Nanobody design against a putative polyhydroxyalkanoic acid system protein

The site on this target, a putative polyhydroxyalkanoic acid system protein (PHA_gran_rgn) from Hyphomicrobiales, is mostly hydrophobic, with an aromatic loop beside leucine-rich helices and lysines at the edges. A binder has to cover that greasy surface while accommodating the charges and exposed backbone around it. All structures here are computed, and every verdict on binding is a prediction, not a measurement.

Target: MSKPIIIVIPHQLGRAEAGRRLKSGLAGIETTLRDKLPILEQTWTEDHLEFRIRLFGYATGGSIDVEDDAVRLLVQLPWPLAVLASKATALIQKQGRTMLEKK

Starting nanobody: EVQLVESGGGLVQPGGSLRLSCAASGYTFPFPIMGWYRQAPGKGREFVAAILVSGNTNYADSVKGRFTISRDNSKNTVYLQMNSLRAEDTAVYYCAAEPEDNPFIIYWGQGTQVTVSS

A model of the two together, with the target as the first chain:
Amino acid sequence: MSKPIIIVIPHQLGRAEAGRRLKSGLAGIETTLRDKLPILEQTWTEDHLEFRIRLFGYATGGSIDVEDDAVRLLVQLPWPLAVLASKATALIQKQGRTMLEKK
Amino acid sequence: EVQLVESGGGLVQPGGSLRLSCAASGYTFPFPIMGWYRQAPGKGREFVAAILVSGNTNYADSVKGRFTISRDNSKNTVYLQMNSLRAEDTAVYYCAAEPEDNPFIIYWGQGTQVTVSS
Repeated sequence: MSKPIIIVIPHQLGRAEAGRRLKSGLAGIETTLRDKLPILEQTWTEDHLEFRIRLFGYATGGSIDVEDDAVRLLVQLPWPLAVLASKATALIQKQGRTMLEKK
Repeated sequence: EVQLVESGGGLVQPGGSLRLSCAASGYTFPFPIMGWYRQAPGKGREFVAAILVSGNTNYADSVKGRFTISRDNSKNTVYLQMNSLRAEDTAVYYCAAEPEDNPFIIYWGQGTQVTVSS
């Protein structure tokens, strides 16, 4: 049983600038922390990102949508990993705000 | 700082057994998820087995029925019992752990060599 985590990160940057900052931040994290992050694949299409995660043999994924006043993130967590949901939500919100605050 | 130290690797004949151990330091046990990955020469790192704090386990298909993962909270240690070893099990085995305070971050040990050779 998989239950999605839905996270909304508000911003006042507009879609284009938020997308630019998010793409830059995610690229930096992948380069710096690749061995410590379970994210295996990312595919951007305009203002939409699809990603896949593989963690201890569990495969799942999610998406990010960049809107004019918010970034919306959806992450699927398979049932055995649901114990991580609240901490993952807090971490993703913090990292997402940080990425959007960096020019 | 979190450190994961593997032990128990070595040389074994096909059909033999080994027991790997991984001791964690610099972290208050229990990790939500601990497990094992392996990397054979010329290949990428692949998942082997995991055990969650709930006791739930997950195994790669290639090792099901032969490998058993367990944990001992009193020793802050996770184990991998490997039976019926085959040449294709030859690899460096890495302990891996998912910390509570940084979900989706994997801490890695330095690895222990397992060689299955006739």

Numbering runs sequentially along each chain, without an antibody numbering scheme. Replacements are always in the binder, and target residues are marked as such.

At the start, binder I33, Y37, F47, A50, A96 and E98 surround target F56. CDR2 lies against target Y58 and P80, while CDR3 reaches from target K36 to the helix carrying target K87, A88 and L91. Each candidate is built on and compared with the working design, the best so far, which is initially this sequence.

1. N58F+E100I+F104G is expected to be a much weaker binder. In CDR2, N58 hydrogen-bonds to the backbone of target F56; in CDR3, E100 pairs with target K87 and F104 rests on target A88. The new side chains can supply neither polar interaction, and glycine has nothing to pack with. The model cannot place this candidate reliably, so these are only possible causes.

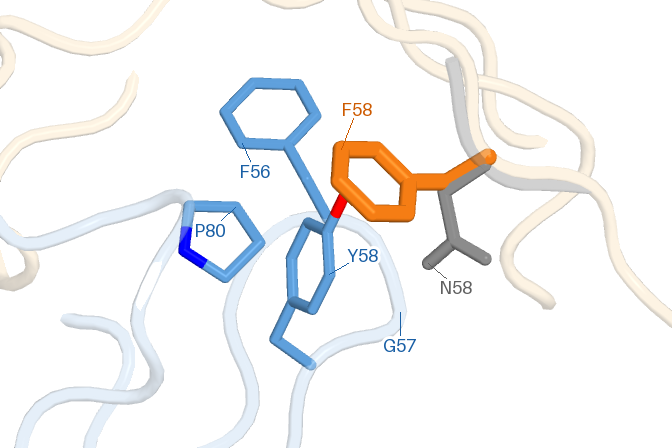
N58F overlaid on the earlier pose near target F56, G57 and Y58, with the old side chain gray, the new one orange and target residues blue. Throughout, dashed lines are the polar contacts of just the one model drawn; the description keeps to bonds found in a majority of the models.

2. P32T+A50Y brings a large predicted loss, with no dependable binding pose. P32 in CDR1 touches target L84, and A50 in CDR2 sits against target F56. Tyrosine may crowd the space that the target ring occupies, though losing the rigid proline could also matter.

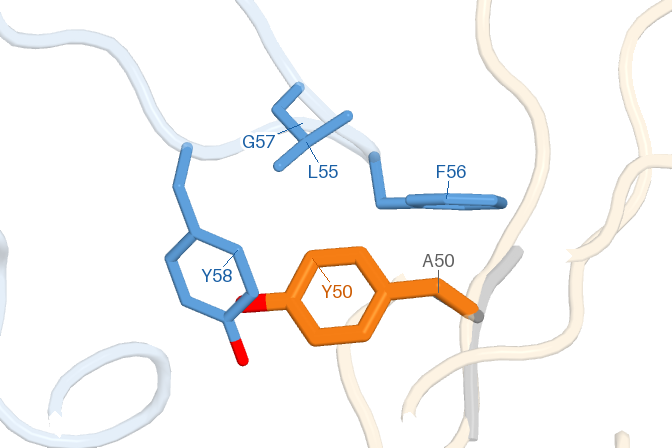
A50Y overlaid on the earlier pose beside target L55, F56 and G57.

3. P32E+L52R+N56Q is far less likely to bind, by the model, and its position on the target is uncertain. P32 and the CDR2 residue L52 meet target L84 and P80 respectively, while binder N56 only grazes target W79. Putting two charges against nonpolar surface is a plausible cost.

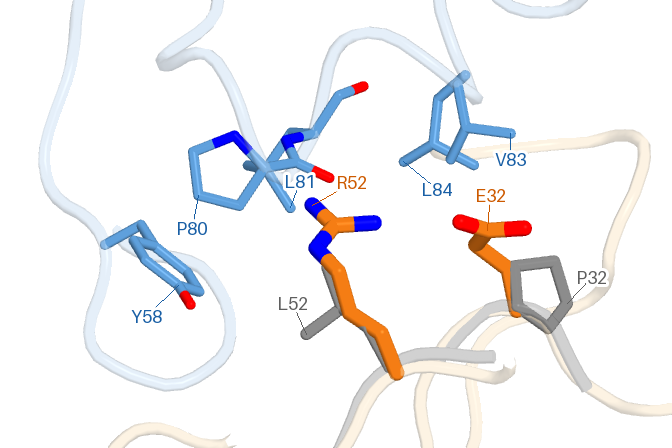
L52R and P32E overlaid on the earlier pose near target P80, L81 and L84.

4. E100Q+P103Y is expected to hurt. Glutamine lacks the charge that pairs E100 with target K87, and tyrosine puts a large ring where the compact P103 meets target A88 and L91. The modelled pose is too uncertain to show which matters.

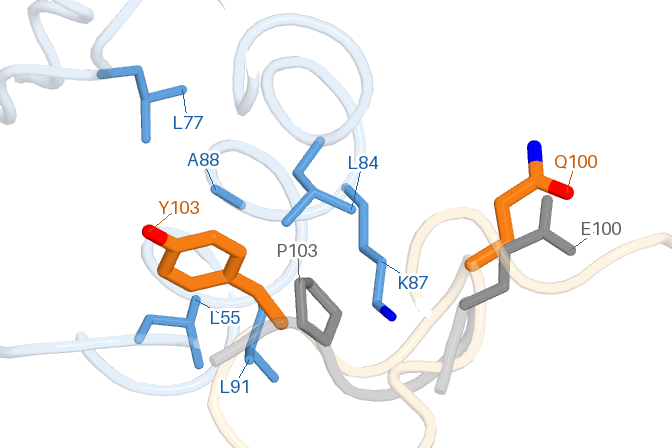
P103Y and E100Q near target K87, A88 and L91.

5. P103V+Y107D gives a predicted gain and becomes the working design. Y107 in CDR3 has no lasting target contact, whereas D107 forms a salt bridge with target K36. V103 keeps target A88 and L91 and adds target K87 and I92. Around it, binder P99 and N102 gain backbone hydrogen bonds to target K87, while E100 loses its salt bridge and E98 leaves target F56. The new charge pair is an appealing explanation, but it is not tested alone.

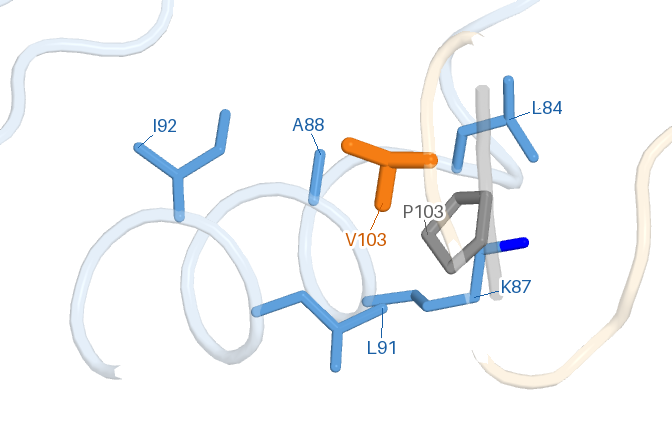
P103V beside target K87, A88, L91 and I92.

6. For L52Y+D101Q, the predicted effect is strongly negative. L52 lies against target Y58 and P80, and D101 in CDR3 only brushes target L91. Tyrosine changes the shape of a nonpolar contact and adds a hydroxyl, but without a trustworthy pose the contacts do not explain the result.

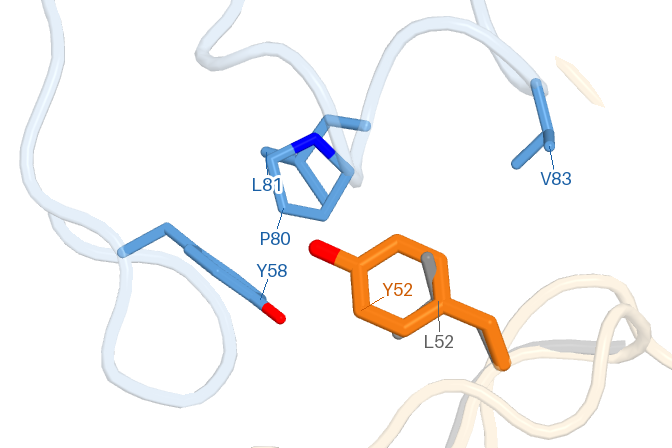
L52Y overlaid on the earlier pose near target Y58, P80 and L81.

7. A50L+D101Y is expected to hurt badly, and no clear pose emerges. D101 is at the margin of the interface, whereas A50 directly faces target F56. A second enlargement of A50 accompanying a large loss suggests little spare room there, although D101Y may contribute.

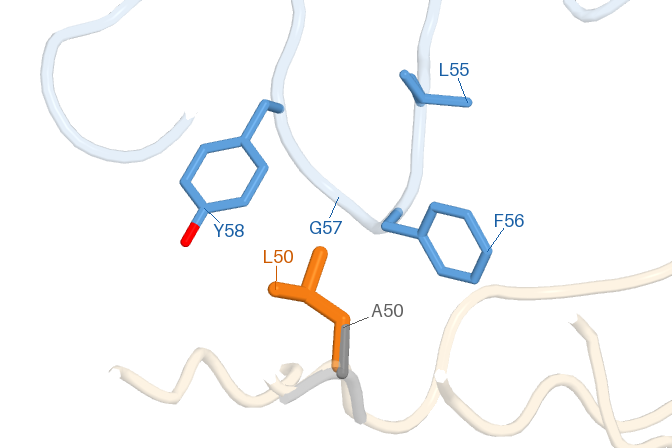
A50L overlaid on the earlier pose beside target L55, F56 and G57.

8. V103I+I106M is expected to be a far weaker binder, conservative as both replacements look. I103 keeps target A88 and L91 but loses target K87 and I92. Further along CDR3, M106 still touches target F56, yet lacks the contact of I106 with target L55 and its backbone hydrogen bond to target K36. F104 also leaves target V75 and L77, suggesting that the loop sits less snugly overall.

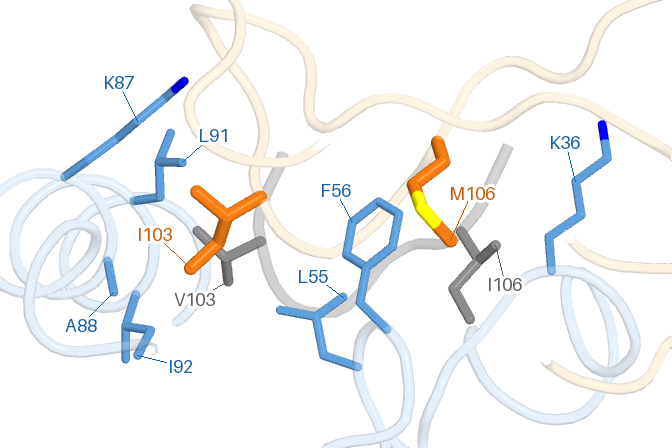
V103I and I106M with target K36, L55, F56, A88 and L91.

9. G35K+N56E produces a large predicted loss and cannot be positioned with confidence. G35 in CDR1 lies just within reach of target F56, and binder N56 skims target W79 and P80. Both replacements bring charge to nonpolar surroundings, and lysine may also overfill the space by the target ring.

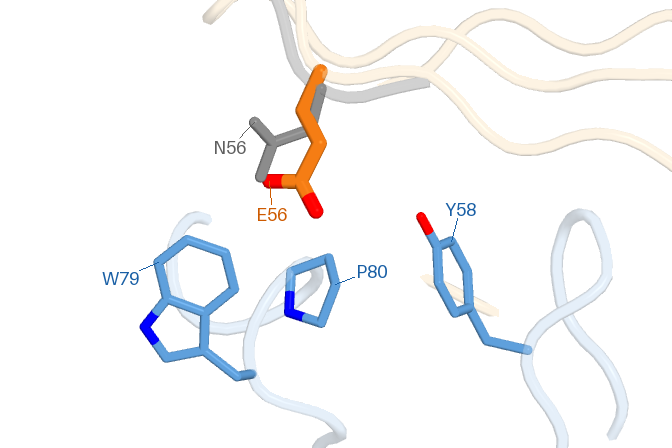
N56E overlaid on the earlier pose near target Y58, W79 and P80.

10. L52W+E98M+I106Q is expected to be a stronger binder, and all three replacements enter the working design. W52 retains target Y58 and P80, adds a hydrogen bond to target Y58, and extends over target L81, V83 and L84. M98 trades the salt bridge that E98 now makes with target K87 for nonpolar contact with target L55, F56 and L84, and E100 resumes the pairing with that lysine. Q106 gives up target F56 but keeps target L55 and the backbone bond to target K36. Broader hydrophobic coverage probably outweighs the lost P32 contact and the lost backbone bonds of P99 and N102, though no single replacement can be credited.

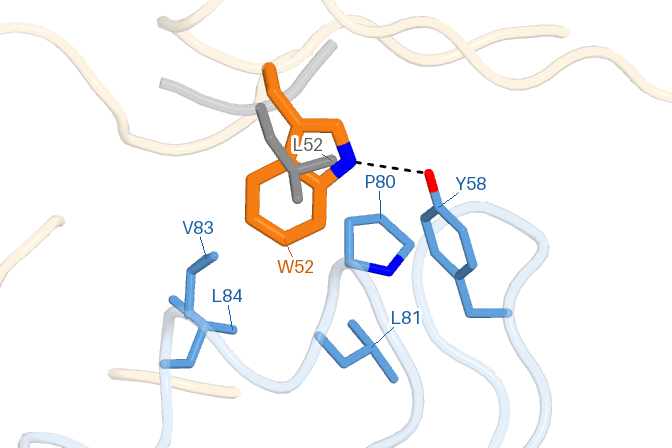
L52W with target Y58, P80, L81, V83 and L84.

11. With A50Y+W52F+N56F, binding is much less likely, by the model. Phenylalanine at 52 is smaller than tryptophan and cannot hydrogen-bond to target Y58, binder N56 becomes a ring beside target W79, and position 50 again grows toward target F56. The pose is unresolved, so crowding remains an inference.

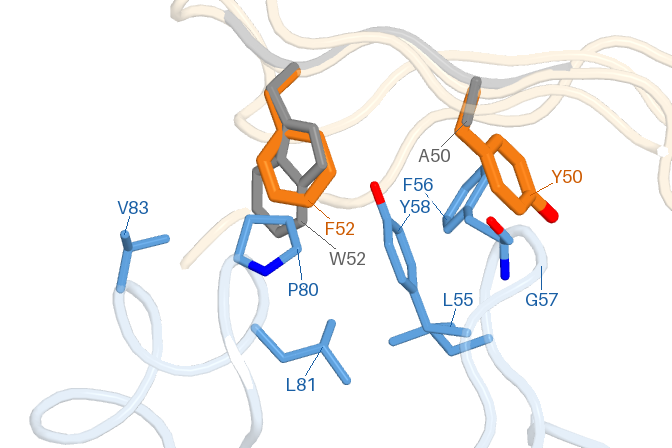
W52F and A50Y overlaid on the earlier pose near target F56, Y58 and P80.

12. The predicted effect of V103L+F104D+Q106L is sharply negative. F104 nestles among target I53, L55, L77 and A88, whereas D104 holds no stable contact, as one might expect of a charge offered a greasy pocket. L103 shifts from target K87 and A88 to target L91 and K94. L106 touches target L55 and F56 but loses the backbone bond to target K36, and W52 loses its hydrogen bond to target Y58.

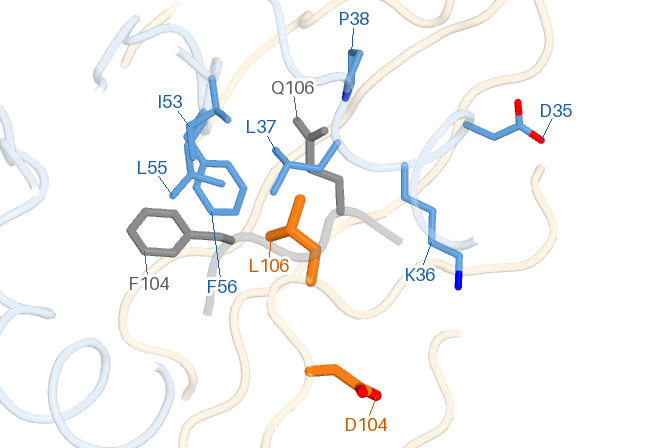
Q106L and F104D near target K36, I53, L55 and F56.

13. M34Y+M98V leads to a large predicted loss. Position 34 in CDR1 scarcely meets target F56 with either side chain. V98 keeps target F56 but no longer reaches target L55 or L84, and W52 loses target L81, V83 and its hydrogen bond to target Y58. Methionine's length seems useful, although tyrosine at 34 could be disturbing the nanobody's own core.

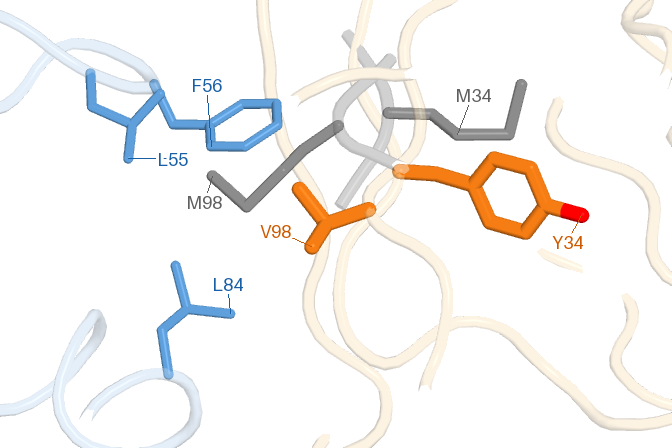
M98V and M34Y near target L55, F56 and L84.

14. F31P+V103P leaves predicted binding about level, and the working design is retained. Position 31 in CDR1 stays clear of the target. P103 keeps target K87 and A88 and adds target L84 and L91, while F104 exchanges target L55 and L77 for target L91 and I92. These shifts may roughly cancel.

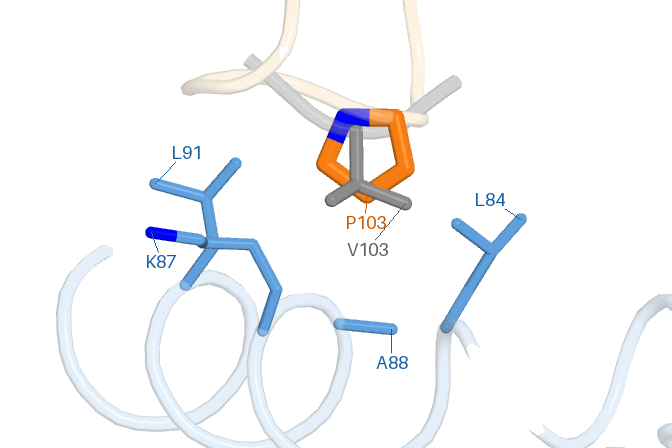
V103P beside target L84, K87, A88 and L91.

15. W52F+N58K is expected to be a much weaker binder. F52 still covers target Y58, P80 and L81, but loses target V83, L84 and the hydrogen bond. K58 lies along target G57 and Y58 without the bond that asparagine makes to the backbone of target F56. Staying in contact seems a poor substitute for these hydrogen bonds and the wider ring.

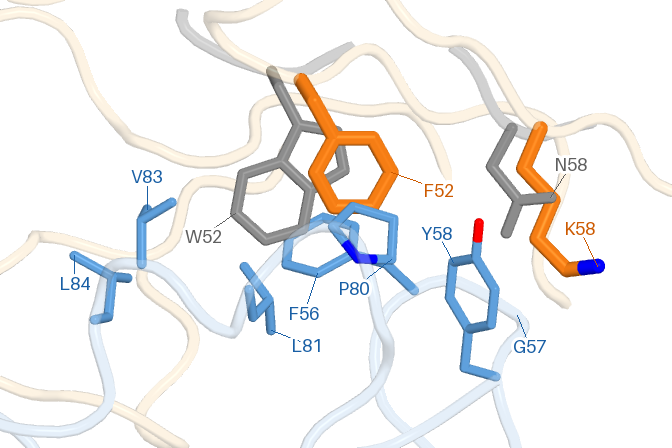
W52F and N58K with target F56, Y58, P80, V83 and L84.

16. M34N+I105N is expected to hurt severely, leaving no credible pose. M34 has minimal contact with target F56, and I105 in CDR3 leans on target K36. Asparagine could destabilize the binder's interior at the first position or remove nonpolar cover from the lysine at the second.

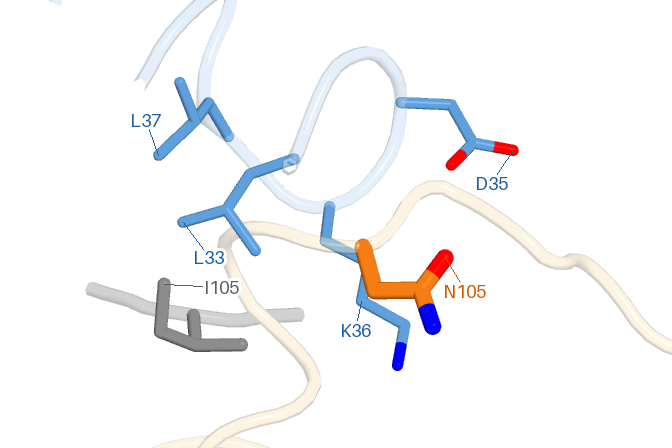
I105N overlaid on the earlier pose near target D35, K36 and L37.

17. N102R+V103P+Q106L is less likely to bind, by the model. Neither residue at 102 in CDR3 engages the target, and P103 adds target L84. L106 keeps the backbone bond to target K36, but its packing moves from that lysine to target F56. D107 loses its salt bridge, and W52 loses target V83 and L84. Since proline is tolerated in candidate 14, suspicion falls on L106 or on arginine's charge near a lysine-bearing surface.

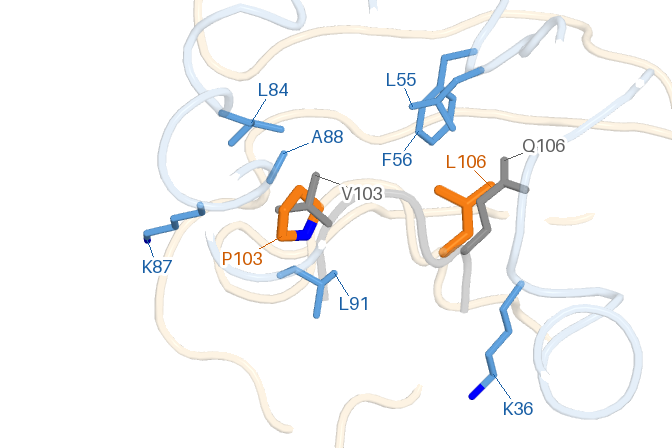
Q106L and V103P with target K36, L55, F56, K87 and A88.

18. For N102L+V103P, the predicted effect is positive, and both replacements are kept. P103 holds target K87 and A88 and adds target L91. L102, like the asparagine, makes no persistent target contact. Proline brings no gain in the combinations of candidates 14 and 17, so leucine may contribute, perhaps through loop shape, but the contacts do not show how.

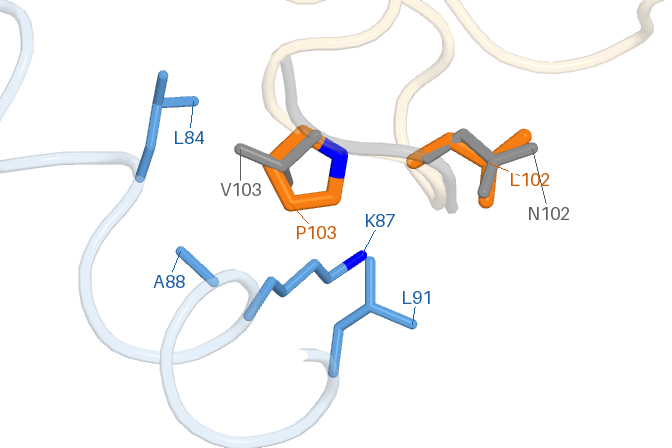
V103P and N102L near target L84, K87, A88 and L91.

Candidate 18 is the best design overall, with a confidently modelled interface and far stronger predicted binding than the start. It carries L52W+E98M+N102L+I106Q+Y107D, with position 103 back at its original proline.

Final nanobody: EVQLVESGGGLVQPGGSLRLSCAASGYTFPFPIMGWYRQAPGKGREFVAAIWVSGNTNYADSVKGRFTISRDNSKNTVYLQMNSLRAEDTAVYYCAAMPEDLPFIQDWGQGTQVTVSS

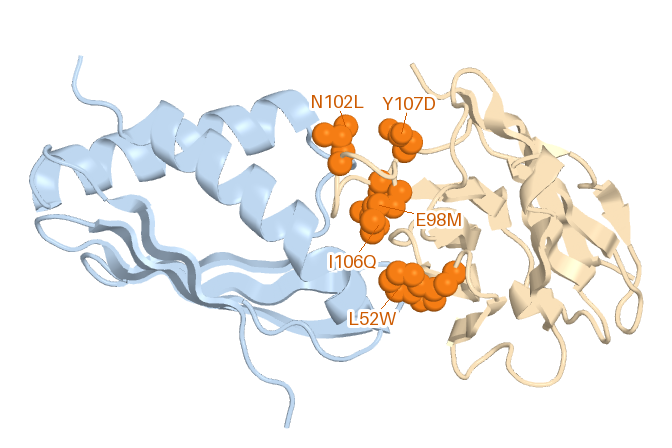
The whole final complex, with the target pale blue, the binder pale orange and side chains that differ from the start as orange spheres.

The predictions favor a binder that encloses target F56 with I33, Y37, F47, A50, A96 and M98, while Y37 and N58 hydrogen-bond to its backbone. Next to this pocket, they favor tryptophan at 52, which bonds to target Y58 and spans target P80 to L84, and a long nonpolar side chain at 98.

In CDR3, they favor a compact proline or valine at 103 against the target helix, and phenylalanine at 104 among target L55, L77 and A88. Acidic residues suit the edges, with E100 at target K87 and D107 at target K36. Binder I105 and Q106 flank the latter lysine, and the backbone bond from 106 and the bond from W108 to target D35 secure that side. Leucine at 102 is favored alongside P103, for reasons that remain unclear.

The predictions disfavor candidates that enlarge positions 35 or 50, replace M34 or N58, shrink W52, M98 or F104, put bulkier residues at 103, or set charges against the hydrophobic center. Every candidate changes several residues at once, so these preferences rest on combinations and modelled contacts, and none is established for a single replacement.